# Fitting a nanobody to a NIPSNAP domain from Rothia

The site on this NIPSNAP domain-containing protein from Rothia posed a mixed chemical problem. Aromatic and aliphatic side chains lay among many acidic residues and a few basic ones, so a binder had to cover greasy surface without leaving nearby charges stranded. Every structure and binding change described here came from computation, and none was measured.

Target sequence: MQVELTRFRVRKGQEERAVEWMHFLRQNMDAVEQTLAPEKMYVETIFSEVRDGHMYLYWYSVQEQGAQPVEESEYRVDKEHLRFWREVIDPTFPGEDLTMEVLMMLPDVRKVASG

Starting nanobody (VHH): QVQLVESGGGLVQPGGSLRLSCAASGSNFSRNVMGWYRQAPGKQRELVAHIWSDGGTNYADSVKGRFTISRDNAKNTVYLQMNSLKPEDTAVYYCNEPKPGYGLMRGYPYDKGGSWGQGTQVTVSS

Residues are numbered sequentially along each chain, without an antibody numbering scheme. Each candidate was compared with the baseline, the best design up to that point.

## The CDR3 hydrophobic contacts and the CDR2 aspartate

The first candidate was D54W+Y108M. In the nanobody, D54 of CDR2 formed a salt bridge with target R86, while Y108 of CDR3 rested against target F8 and W85. Predicted affinity was lower, and no reliable bound structure emerged. A charge pair and an aromatic ring had gone together, so neither mutation could be blamed alone.

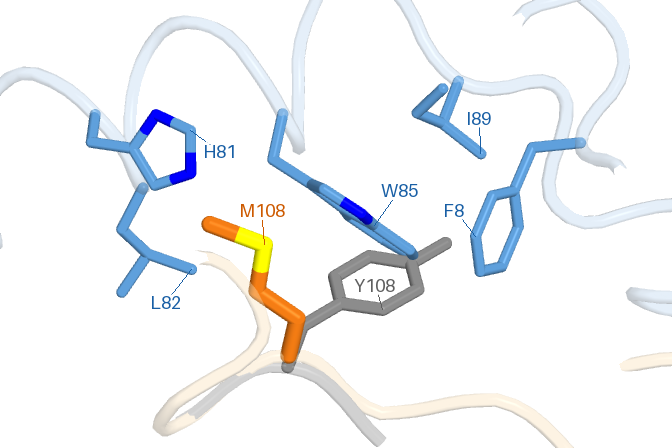
Y108M near target F8, L82 and W85, with the old side chain in gray, the new one in orange and target residues in blue. In every panel, a dashed line is a polar contact in that particular model; only those that persist from model to model count as bonds in the text.

Y108N changed only the tyrosine lying against target F8 and W85. It was predicted to impair binding, and its placement was uncertain. A small polar amide was probably a poor cover for these nonpolar rings.

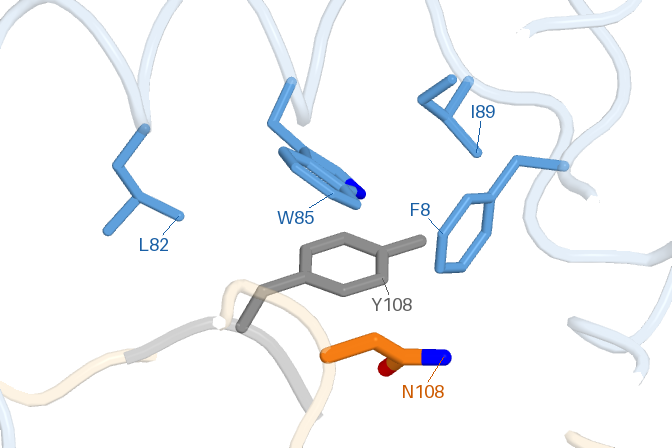
Y108N, laid onto the baseline pose, beside target F8, L82 and W85.

L104A shortened a CDR3 leucine that nestled among target L25, V32, E44, W59 and H81, its backbone hydrogen-bonding to E44 and H81. The mutation was expected to hurt. Alanine kept those backbone bonds and still touched E44 and W59, but no longer packed against L25, V32 or H81. Elsewhere, nanobody R106 gained packing against target E39, while N28, Y102 and R106 lost hydrogen bonds to the target. The likely cost was a pocket left partly empty.

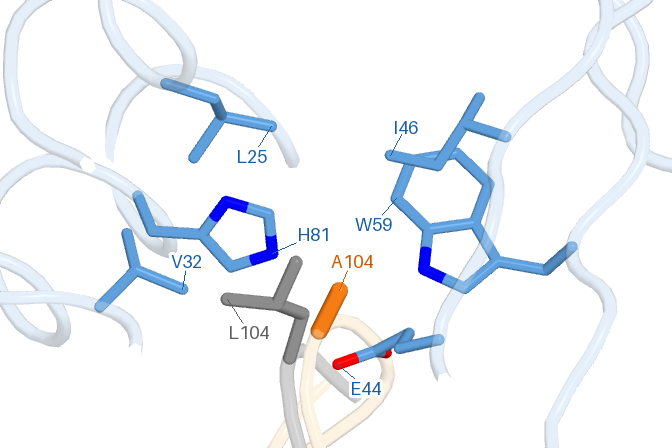
L104A among target L25, V32, E44, I46, W59 and H81.

D54N replaced the aspartate paired with target R86 by a neutral amide. Predicted affinity was far lower, with no dependable model of the complex. Because the two side chains are nearly the same shape, the negative charge was probably what mattered.

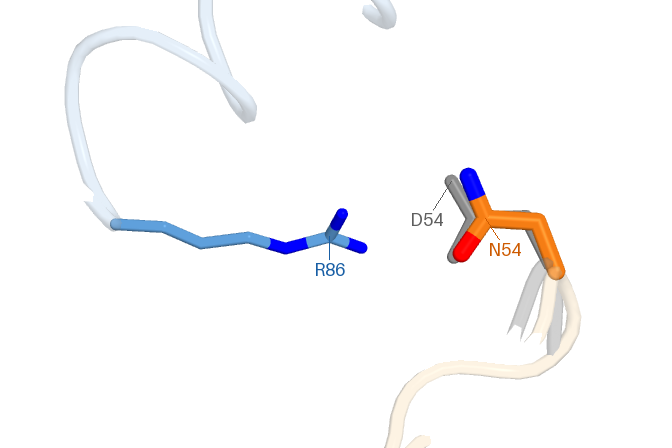
D54N, laid onto the baseline pose, near target R86.

## Polar contacts and the tip of CDR3

In S53Q+R106Y, the CDR2 serine had hydrogen-bonded to target E72. The CDR3 arginine had formed salt bridges with target E39 and D78 and a hydrogen bond to the backbone of T35. The pair was predicted to impair binding and could not be placed with confidence. Removing a positive charge from between acids was a plausible cause, although it was not separated from S53Q.

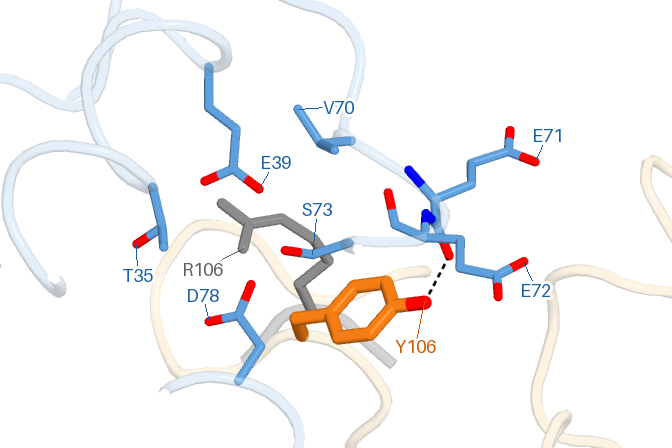
R106Y near target T35, E39, E72 and D78.

G103I+L104E altered both the pocket leucine and the preceding glycine, whose backbone hydrogen-bonded to target E39. This candidate was expected to hurt badly, and its binding geometry remained unresolved. Isoleucine may have crowded the loop, and glutamate would have brought a negative charge into a largely greasy pocket beside target E44. Either could have contributed.

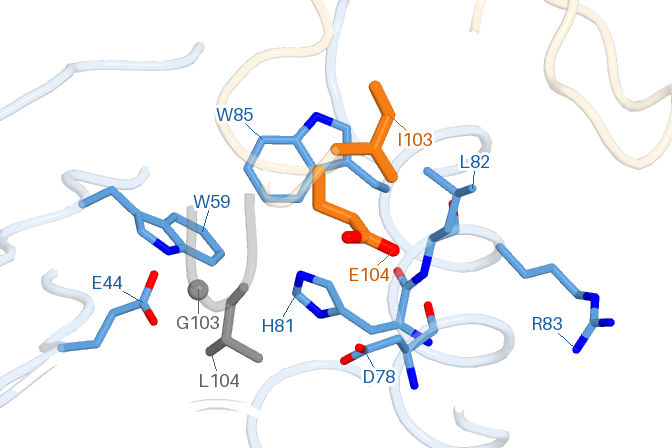
G103I+L104E, laid onto the baseline pose, near target E44, W59, H81 and W85.

N58G removed a CDR2 side chain that hydrogen-bonded to target R11 and leaned on P91. Predicted affinity fell, and no trustworthy pose was found. Glycine could make neither side-chain contact and may also have loosened the nanobody's backbone.

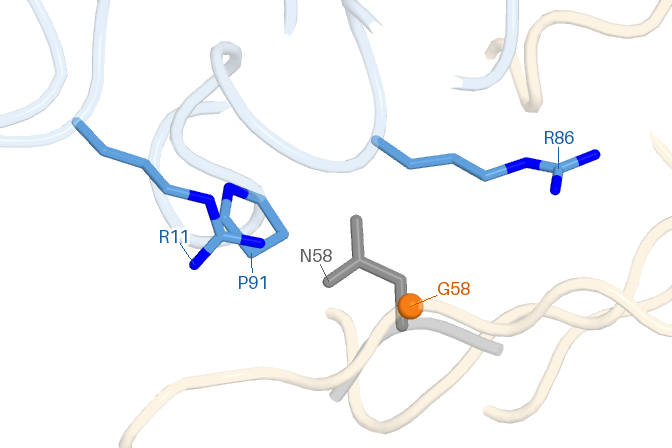
N58G near target R11, R86 and P91.

S53R put arginine in place of the serine bonded to target E72. Predicted affinity was essentially unchanged. Arginine formed a salt bridge with the same glutamate, but the gain may have been offset by the cost of shedding water and ordering a long side chain.

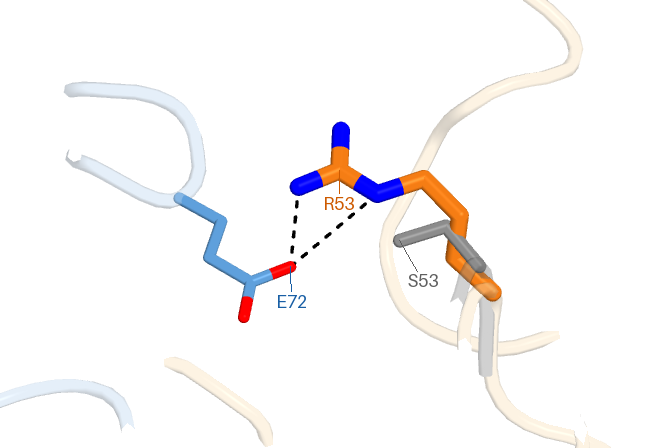
S53R beside target E72.

## The CDR3 stretch from Y102 to L104

Y102H changed a tyrosine that lay against target Q63, Q68 and P69 and hydrogen-bonded to the backbone of A67. It was expected neither to help nor to hurt. Histidine packed against target M41, Q63 and P69 and hydrogen-bonded to Q63, apparently trading one set of contacts for a comparable one.

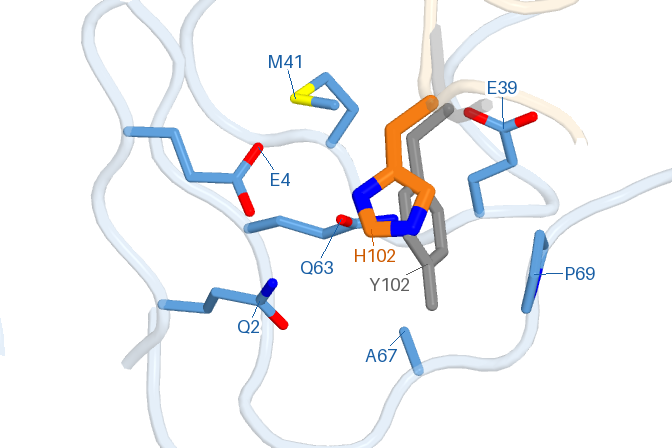
Y102H near target M41, Q63, A67 and P69.

G103L added a side chain to the glycine whose backbone bonded to target E39. The mutation was predicted to impair binding, and the model gave no convincing complex. The loop probably needed either glycine's small size or the backbone angles it permits.

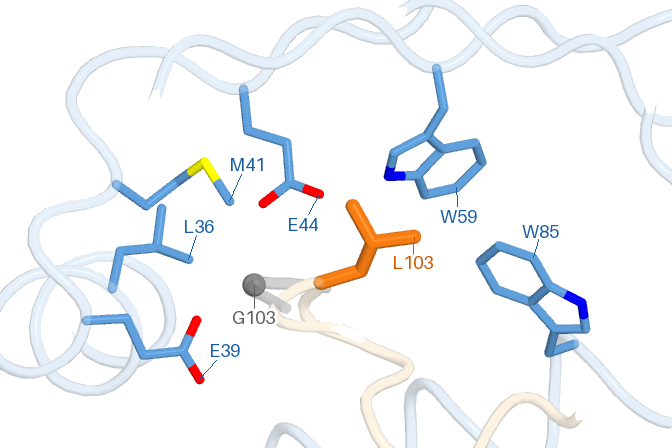
G103L, laid onto the baseline pose, near target L36, E39, M41 and E44.

Y102T+G103R replaced the ring lying along target Q63, Q68 and P69 together with the glycine next to target E39. Predicted affinity was much lower, and the pose was uncertain. Even a charge complementary to E39 did not make up for the changes. The result fitted a need for glycine, though losing the ring may have added to the damage.

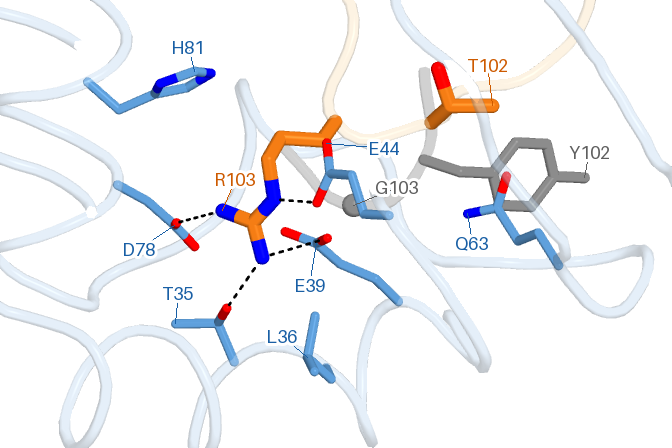
Y102T+G103R near target E39, E44, Q63 and D78.

Y102F+Y110H removed the hydroxyl from the tyrosine bonded to target A67 and exchanged a second tyrosine, which hydrogen-bonded to target D97. Predicted binding stayed about level. Phenylalanine packed against target E39, Q63, A67, Q68 and P69, while histidine both bonded to D97 and packed against it. Nanobody N58 lost its bond to target R11. Together with Y102H, this suggested that position 102 accepted different rings and could do without its hydroxyl.

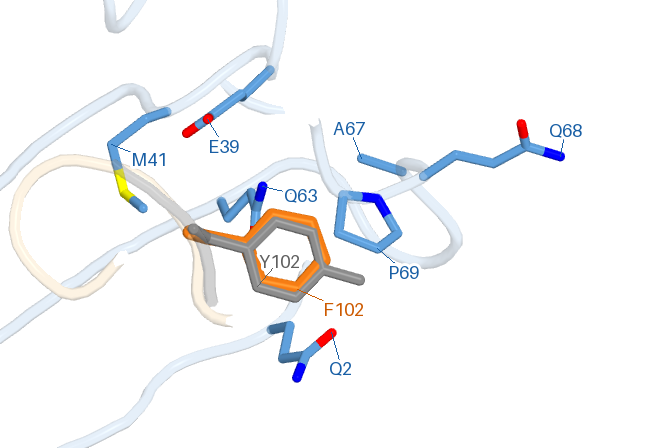
Y102F near target E39, Q63, A67, Q68 and P69.

D54T+L104V changed the partner of target R86 and the leucine reaching toward target L25, V32 and W59. The combination was predicted to impair binding severely and yielded no credible pose. Charge loss at 54 and shortening at 104 had each been unfavorable alone, so both may have contributed. The starting design remained the baseline.

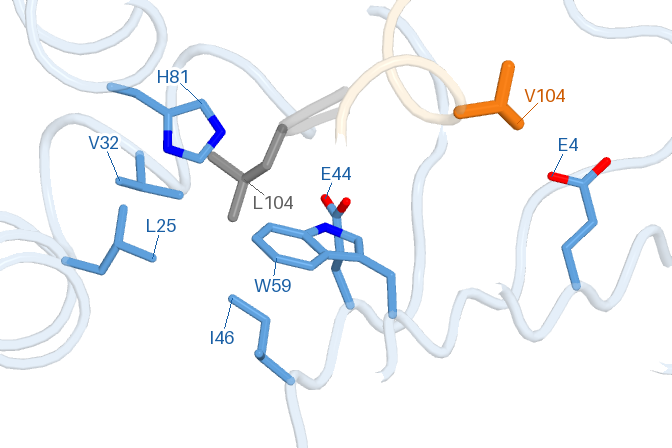
L104V, laid onto the baseline pose, among target L25, V32, I46, W59 and H81.

## Around target R86, W85 and P69

G56V+Y108V enlarged a CDR2 glycine that only grazed target R86 and shrank the tyrosine against target F8 and W85. Predicted affinity was higher, and this candidate became the baseline. V56 packed against R86, while V108 retained contact with W85 but not F8.

The surrounding contacts shifted too. Nanobody D54 switched its salt bridge from target R86 to K79, R31 gained a backbone-to-backbone bond with target E72, and R106 packed against target E71. Nanobody W52 lost contact with target L82, and N58 lost its bond to target R11. Neither valine was tried alone, so the credit belonged to the pair. Position 108 evidently did not require a ring in this setting, and a compact nonpolar side chain may have suited it.

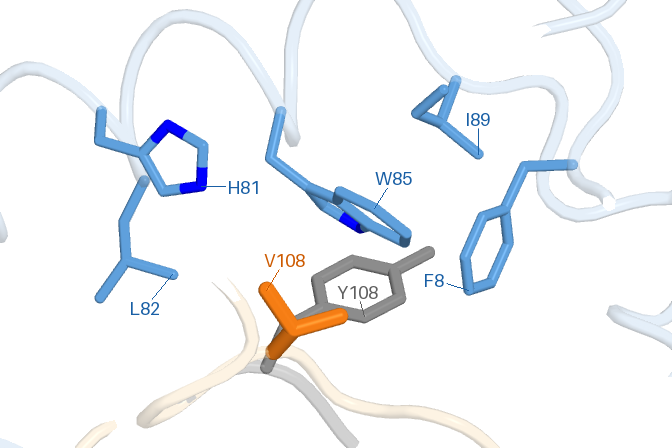
Y108V near target F8, L82 and W85.

W52H changed a CDR2 tryptophan that, in the new baseline, lay against target E72 and R86. It was expected to hurt considerably, and no reliable complex was obtained. The smaller, more polar ring probably could not replace the broad surface that tryptophan offered those long side chains.

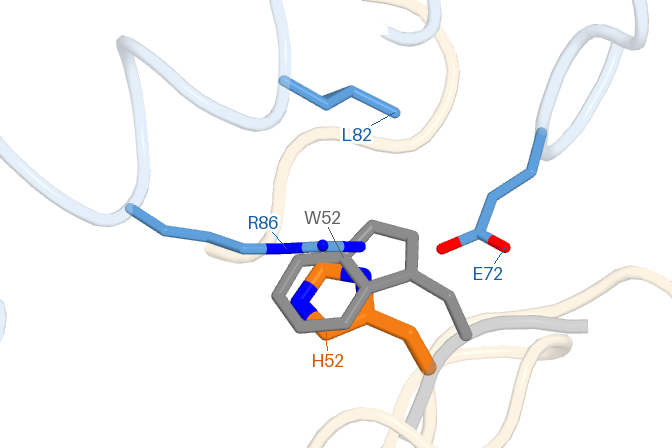
W52H near target E72, L82 and R86.

P100Q replaced a CDR3 proline resting on target P69. It was predicted to improve binding and was carried forward. Glutamine still touched P69, so the local contact did not explain the gain. Elsewhere, nanobody K99 formed a salt bridge with target E4, L104 reached target I46, and R106 gained a hydrogen bond to target T35. Backbone bonds from nanobody R31, V33 and S53 to target E72 disappeared. Removing proline's constraint may have let CDR3 settle differently.

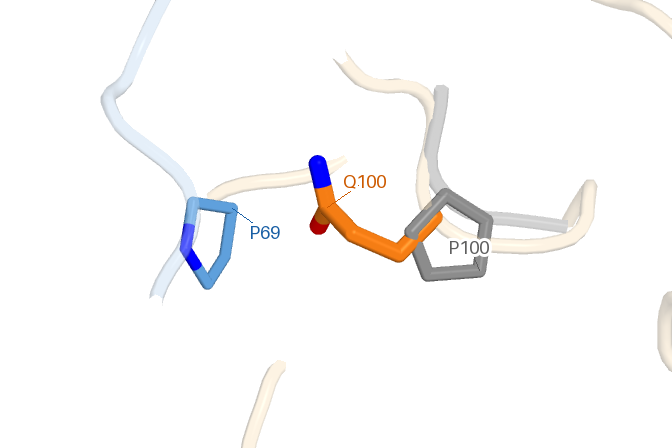
P100Q beside target P69.

## What this target wants from a binder

The best design carried G56V+Y108V+P100Q. Its predicted affinity was far higher than that of the starting nanobody, although the modelled interface was only moderately confident.

Final sequence: QVQLVESGGGLVQPGGSLRLSCAASGSNFSRNVMGWYRQAPGKQRELVAHIWSDGVTNYADSVKGRFTISRDNAKNTVYLQMNSLKPEDTAVYYCNEPKQGYGLMRGVPYDKGGSWGQGTQVTVSS

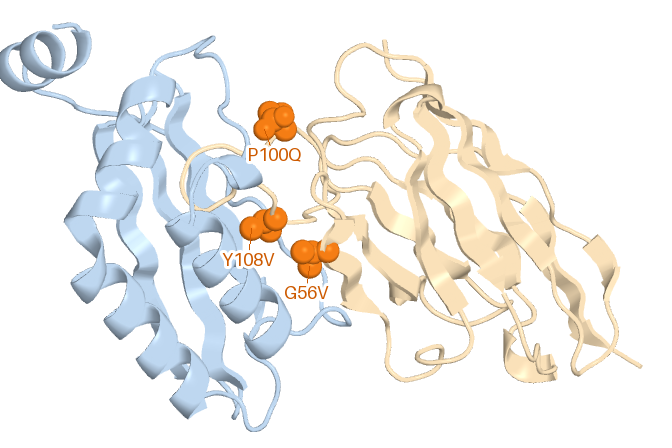
The final complex, with the target in pale blue, the nanobody in pale orange and the side chains changed by G56V+Y108V+P100Q as orange spheres.

In CDR3, the predictions favored glycine at 103 and a full-length leucine at 104, filling the pocket lined by target L25, I46, W59 and H81. Nanobody M105, never varied, covered target F8 and W59. R106 supplied a positive charge between target E39 and D78, though it was never changed alone. In CDR2, the predictions favored a broad tryptophan at 52 against target R86 and a negative charge at 54 near target K79 or R86.

There was more freedom at nanobody position 102, where several rings served, at 53, which accepted serine or arginine, and at 110, where histidine was tolerated alongside Y102F. Valines at 56 and 108 were favored as a pair, as was glutamine over proline at 100. The predictions argued against adding bulk at 103, shortening or charging 104, neutralizing 54, shrinking 52, stripping the side chain from 58, or placing a small polar amide at 108.